The target is the crossover junction endodeoxyribonuclease RusA.

Target sequence: MELKFTVHGEPKGKGRPRFNTKTGHAITPKDTVIYENLVRMEYLNQCGETKFPDDAMLDMRIKAYYTIPPSRPKKKKELMRAGIIRPTKKPDMDNCIKIIADALNKIAYHDDTQIVDCQVRKFYSDDPRVEVRILDIKSPVNK

Starting binder: QSLEQQAKDKLDRFVGLKPDGYYKLISLKFDKARNGWHVILNAFFIFPDGIEKRRVRMFIKVKPQ

The two are predicted to dock like this:
Amino acid sequence: MELKFTVHGEPKGKGRPRFNTKTGHAITPKDTVIYENLVRMEYLNQCGETKFPDDAMLDMRIKAYYTIPPSRPKKKKELMRAGIIRPTKKPDMDNCIKIIADALNKIAYHDDTQIVDCQVRKFYSDDPRVEVRILDIKSPVNK
Amino acid sequence: QSLEQQAKDKLDRFVGLKPDGYYKLISLKFDKARNGWHVILNAFFIFPDGIEKRRVRMFIKVKPQ
Repeated sequence: MELKFTVHGEPKGKGRPRFNTKTGHAITPKDTVIYENLVRMEYLNQCGETKFPDDAMLDMRIKAYYTIPPSRPKKKKELMRAGIIRPTKKPDMDNCIKIIADALNKIAYHDDTQIVDCQVRKFYSDDPRVEVRILDIKSPVNK
Repeated sequence: QSLEQQAKDKLDRFVGLKPDGYYKLISLKFDKARNGWHVILNAFFIFPDGIEKRRVRMFIKVKPQ
């Protein structure tokens, strides 16, 4: 089984929690909470209520498309569109996968511990977005 | 139930996601070639210290039965 969906807008990463020094409780940044909600909204919109089995081994693949800065020279923008110049800026790769994987817990799968393979690639685009693919890598054996 | 109402019902399910929130629809335009709705809405996310507003653009396909 394979599912695909796109989250439109600039890629976001899991924000570092801040601690309330008086209570010791972690505070998740608002932009992280909001983006995770948007991920869930687009999953439900594009994939419905489909959920992988609790025993599925999953491969998660993410392409993050960052905004091409408008101030760049035309030739550099063309190299960015072509995937030759790629983003070396935040959000970091690990935070990009973490925000998507956390958002889909109990929705696309029981727990992101089921993700045994992952790939994250960063690109520039005139259409900033995050493309997500999720595959069940064991599906043909026990049908 | 109309196709427009089906799209609105799908949007209403999205409001139930965390954090607590609501939305206000701005535009709902049918795309005959893609068989679906172009949606523009304001999503309002409720936090203990205030409400955060985000402009959201989505495309909702009319799914075959």

Every structure and outcome here is a computed prediction, and none comes from a binding measurement.

## Variant 1: P19G and F47Y

The binder's loop residue P19 touches target N37, while F47 on strand 2 rests against target K30, V33 and I34. With both substitutions, predicted affinity falls sharply. No reliable complex emerges, so contacts cannot explain why. A looser loop or a poorly accommodated hydroxyl could be responsible.

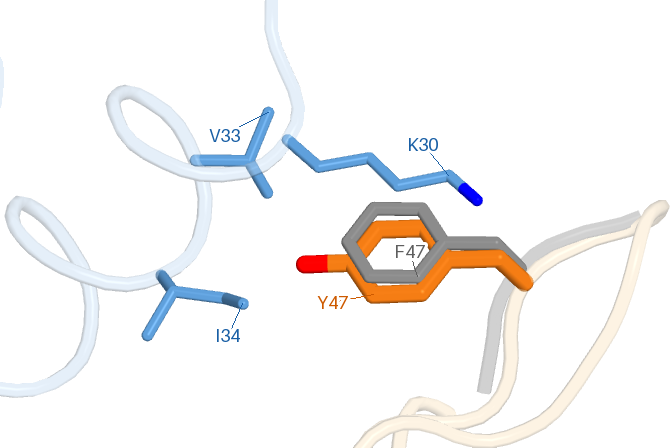
F47Y overlaid on the earlier pose, with the old side chain gray, the new one orange and target K30, V33 and I34 blue. Dashes in these pictures mark polar contacts in a single prediction; some don't hold up in repeat predictions, and the text doesn't count them.

## Variant 2: F45R and K63S

F45, on binder strand 2, contacts target I34 and N37; loop residue K63 has no stable partner. This variant is predicted to bind far worse, and its placement is uncertain. Putting a charge against hydrophobic I34 is a plausible cause, though the substitutions are not separated.

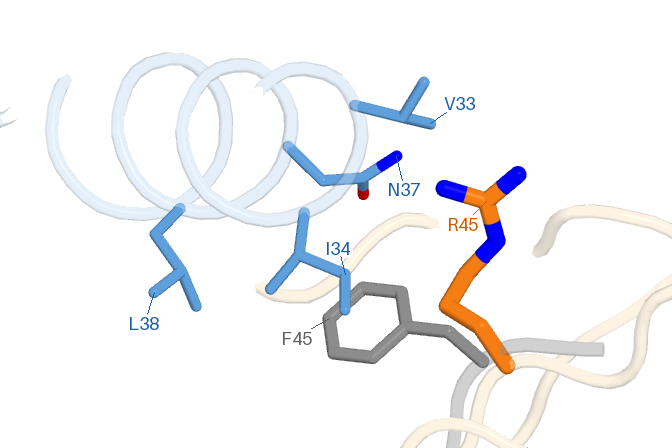
F45R overlaid on the earlier pose, beside target V33, I34, N37 and L38.

## Variant 3: E52Y

On strand 3, binder E52 lies against target K30 and I34 and forms a salt bridge with that lysine. Tyrosine is expected to hurt. It still touches K30 but gives up both the charge pairing and I34, which the ring apparently cannot make up for.

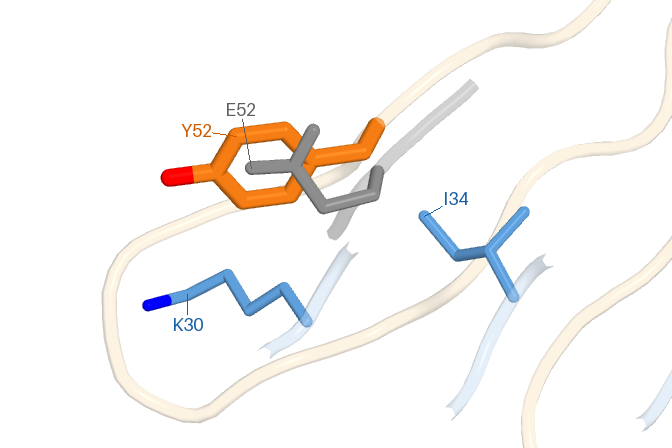
E52Y with target K30 and I34.

## Variant 4: V15F and K18F

Binder V15 in helix 1 makes no lasting target contact, and loop residue K18 only grazes target N37 and R40. Predicted affinity rises, making this the running best. Both rings reach target M41, and F18 also meets N37. Covering the greasy methionine probably outweighs the hydrogen bond lost between binder K10 and the target's N45 backbone.

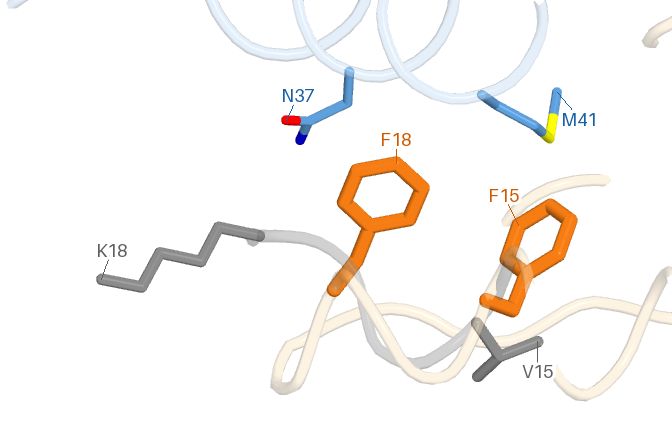
V15F and K18F near target N37 and M41, with the old binder overlaid on the new pose.

## Variant 5: L17K

L17 in the binder's helix leans on target L44. Lysine is predicted to be tolerated, with no clear gain, and is not kept. It retains L44 and adds a salt bridge to target E49, but such pairs often barely repay the cost of shedding water.

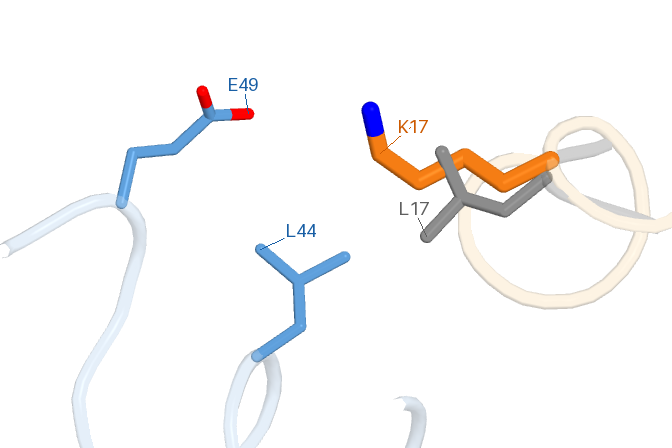
L17K with target L44 and E49.

## Variant 6: E52T and I60K

Both sit on binder strand 3, where E52 pairs with target K30 and touches I34, and I60 brushes target N45. Predicted affinity decreases steeply. K60 gains a hydrogen bond to the N45 backbone, but T52 keeps only I34, and binder M58 leaves target E42. As with E52Y, losing the salt bridge may contribute.

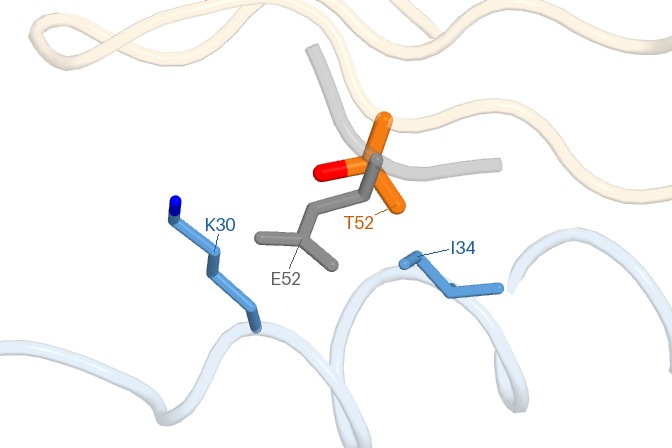
E52T with target K30 and I34.

## Variant 7: G21M and W37F

Neither G21 on binder strand 1 nor W37 on strand 2 consistently touches the target. The pair is predicted to be advantageous and joins the running best. M21 takes over target N37 from binder F18, and binder K10 regains its hydrogen bond, while F37 stays out of contact. Methionine may fill space that glycine left empty, although its effect is not isolated.

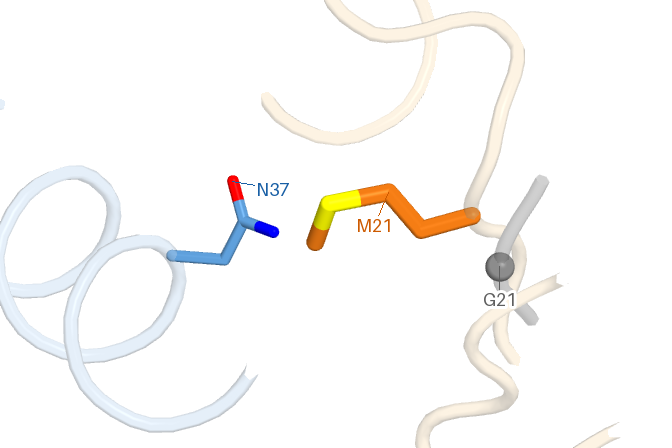
G21M with target N37.

## Variant 8: F15V and F45Q

Binder F15 covers target M41, and F45 meets target I34 and N37. Substituting both is predicted to be very damaging. V15 hardly reaches M41, while Q45 touches target V33 and I34 and hydrogen bonds to N37. That bond seems a poor trade for two aromatic surfaces and the K10 hydrogen bond, which also goes.

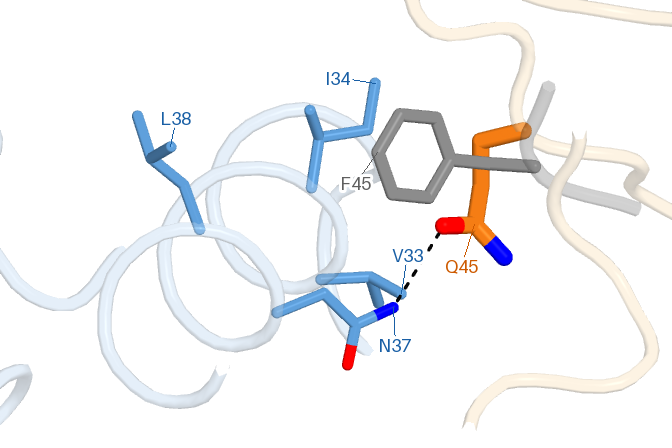
F45Q with target V33, I34, N37 and L38.

## Variant 9: F45M and F59T

Binder F45 sits against target I34 and N37, and the backbone of F59 on strand 3 hydrogen bonds to target N45. Predicted affinity falls a long way. Those contacts survive, yet binder M58 loses target E42 and N45, and K10 loses its hydrogen bond. A shift around strand 3 could explain this, but either substitution may be at fault.

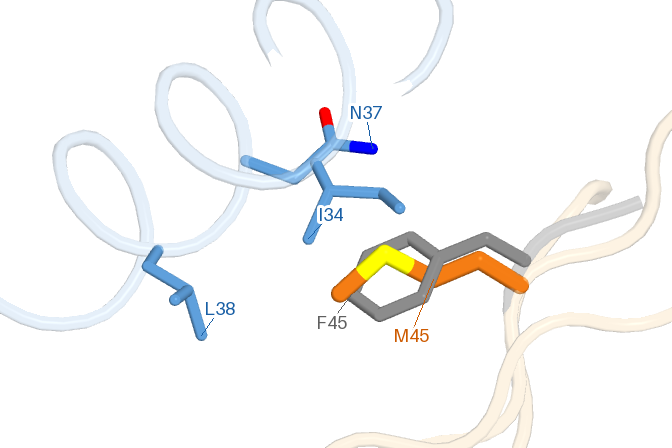
F45M with target I34, N37 and L38.

## Variant 10: F45E and F47E

Between them, these strand 2 rings cover target K30, V33, I34 and N37. The double glutamate is predicted to bind much worse. E45 touches V33 and I34, and E47 only K30. Binder E52 loses its salt bridge and sits near the like-charged target D31. Carboxylates are probably costly to bury on this hydrophobic patch.

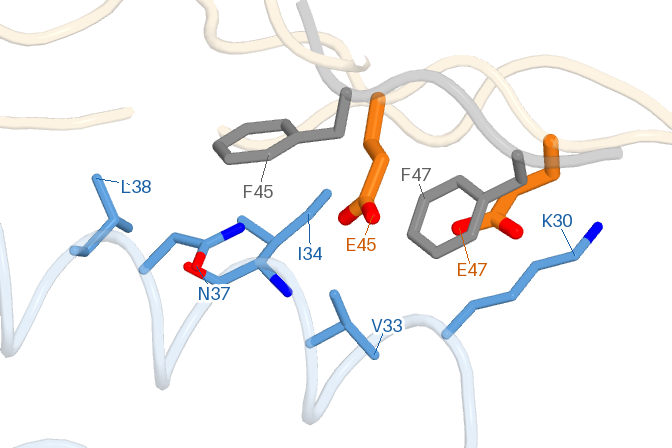
F45E and F47E with target K30, V33, I34, N37 and L38.

## Variant 11: R13N and I60N

R13 in the binder's helix forms a salt bridge with target E49, while I60 only skims target N45. A large decrease in predicted affinity follows, with no dependable binding mode to inspect. Beyond removing a charge, the changes may weaken the fold, since asparagine suits neither helices nor strands well.

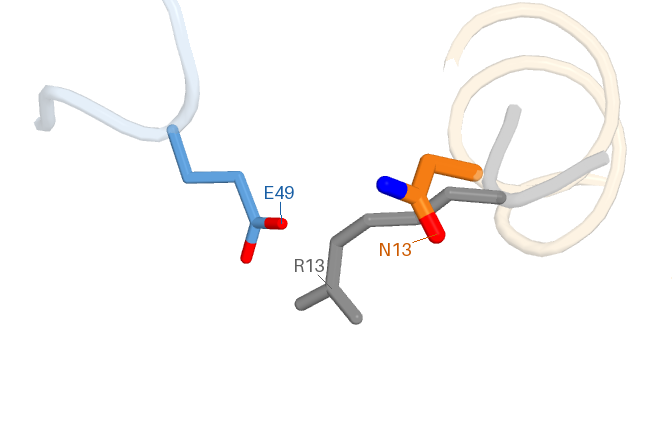
R13N overlaid on the earlier pose, beside target E49.

## Variant 12: F14L

F14 in the binder's helix contacts target R40, M41 and L44. Leucine increases predicted affinity and is carried forward. L14 nestles against target M41, L44 and N45, binder F18 gains M41 and L44, and binder F45 trades target N37 for L38. The smaller side chain may let its neighbours settle better, even though R13 loses its salt bridge.

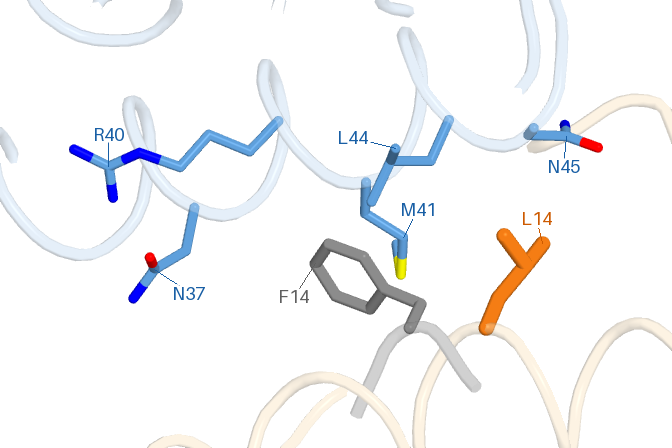
F14L with target N37, R40, M41, L44 and N45.

## Variant 13: F15D and F47Y

Binder F15 rests on target M41, and F47 on target K30, V33 and I34. These substitutions are expected to hurt badly. D15 makes no stable contact, Y47 loses V33, and binder M21 leaves target N37. Uncovering M41 is a likely cost, though F47Y also appears in variant 1 and may share the blame.

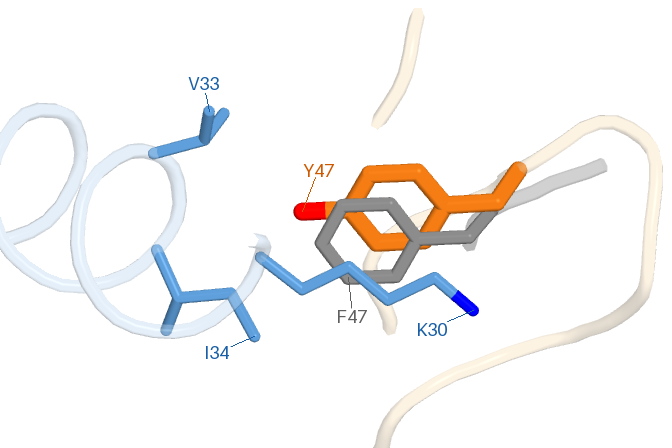
F47Y with target K30, V33 and I34.

## Variant 14: F45T and R54L

Binder F45 now touches target I34 and L38, while R54 on strand 3 pairs with target D31 and lies along I34. Predicted affinity is essentially unchanged, so the running best stays. Both new residues keep I34, and binder F18 picks up target N37. Neither the ring nor this salt bridge seems essential here, perhaps because I34 remains covered.

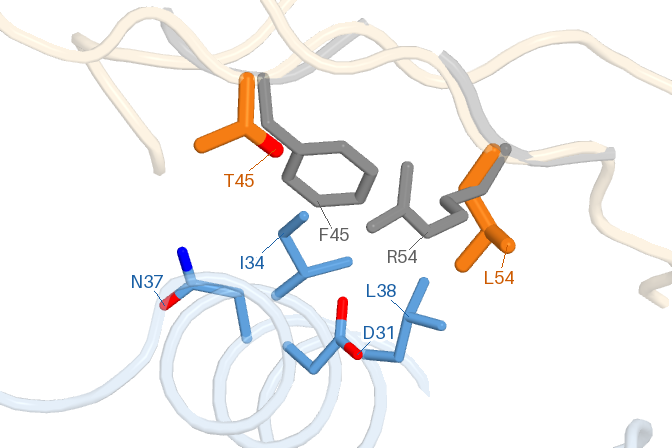
F45T and R54L with target D31, I34, N37 and L38.

## Variant 15: L14N and F47A

Binder L14 contacts target M41, L44 and N45, and F47 spans target K30, V33 and I34. The variant is predicted to bind far worse. N14 keeps only L44, A47 drops out of contact, and binder R54 and R57 lose their links to target D31 and H8, respectively. Both hydrophobic patches are probably weakened at once.

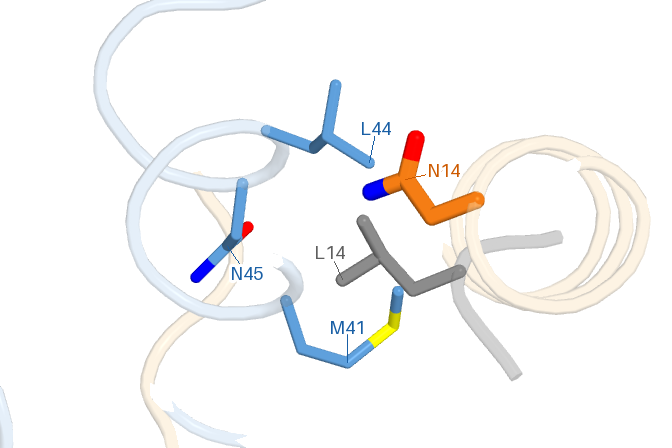
L14N with target M41, L44 and N45.

## Variant 16: F45I

Here binder F45, which contacts target I34 and L38, changes alone. Isoleucine leaves predicted affinity about level and is not adopted. It holds I34 but loses L38, while binder F18 gains target N37. A branched, strand-friendly side chain appears sufficient in this background.

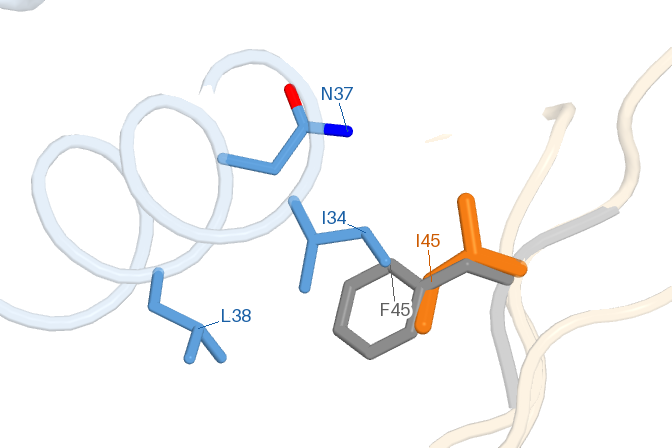
F45I with target I34, N37 and L38.

## Variant 17: I40L and R55K

Binder I40 on strand 2 and R55 on strand 3 have no persistent target partners. The substitutions are predicted to be tolerated, without displacing the running best. Neither new residue engages the target, consistent with conservative changes outside the interface.

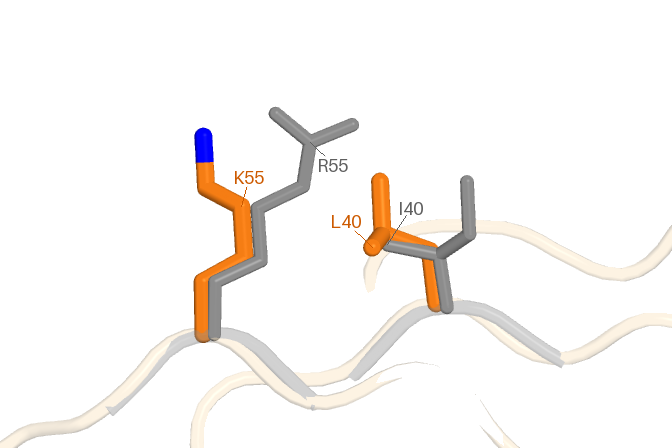
I40L and R55K, with no target residue near enough to draw.

## Variant 18: D31L

The binder's own D31, on strand 1, has no regular contact with the target. Leucine is predicted to be severely damaging, and the binder can no longer be placed reliably. Contacts do not explain this; the aspartate may support the binder's fold.

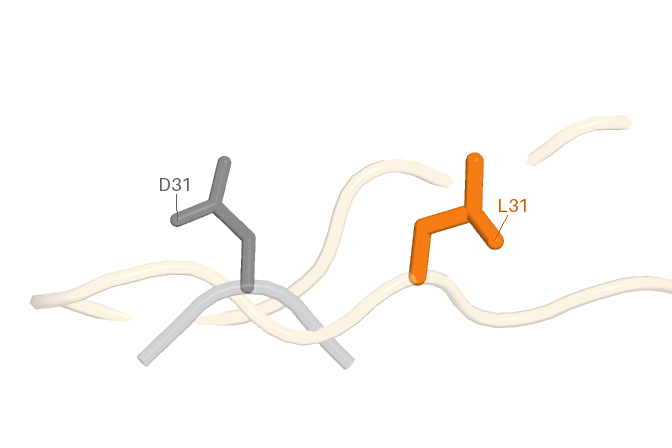
Binder D31L overlaid on the earlier pose, with no target residue near enough to draw.

## The overall best and what the predictions favor

Variant 12 is the overall best, carrying F14L, V15F, K18F, G21M and W37F. It is predicted to bind far better than the start, with a confidently modelled interface.

Final binder: QSLEQQAKDKLDRLFGLFPDMYYKLISLKFDKARNGFHVILNAFFIFPDGIEKRRVRMFIKVKPQ

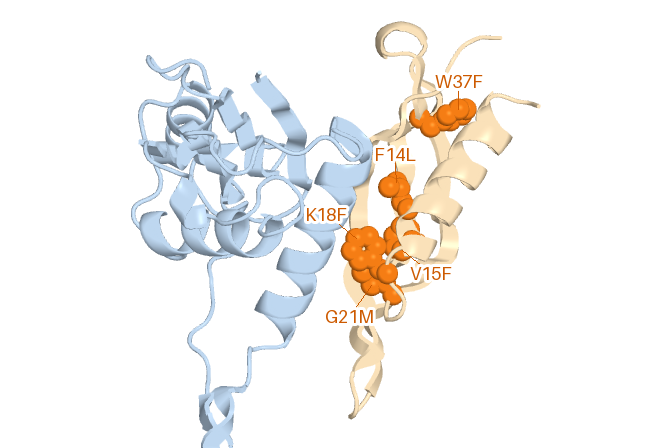
The final complex, with the target pale blue, the binder pale orange and side chains that differ from the start as orange spheres.

The predictions favor hydrophobic cover on two helical patches of the target. Around target M41 and L44, that means leucine rather than phenylalanine at binder position 14, supported by F15, F18 and M21, whose individual contributions are not isolated. Around target V33, I34 and L38, it means keeping binder F47, although it is only ever changed alongside another residue. Position 45 accepts phenylalanine, isoleucine or, alongside R54L, threonine once L14 is present. Earlier variants with arginine, glutamate, glutamine or methionine there fare much worse, but each carries a second substitution.

Among polar contacts, the predictions favor glutamate at binder position 52 facing target K30, which binder D49 also pairs with. Binder K10 and the F59 backbone hydrogen bond to target N45, and binder R57 engages target H8 and D127, though none of these is tested alone. Salt bridges to target E49 and D31 look more dispensable.

The predictions argue against placing charges on either hydrophobic patch, or stripping side chains such as binder F15 and F47 down to small ones. They also disfavor the R13N and I60N pair, and leucine in place of binder D31, even though that residue makes no lasting contact with the target.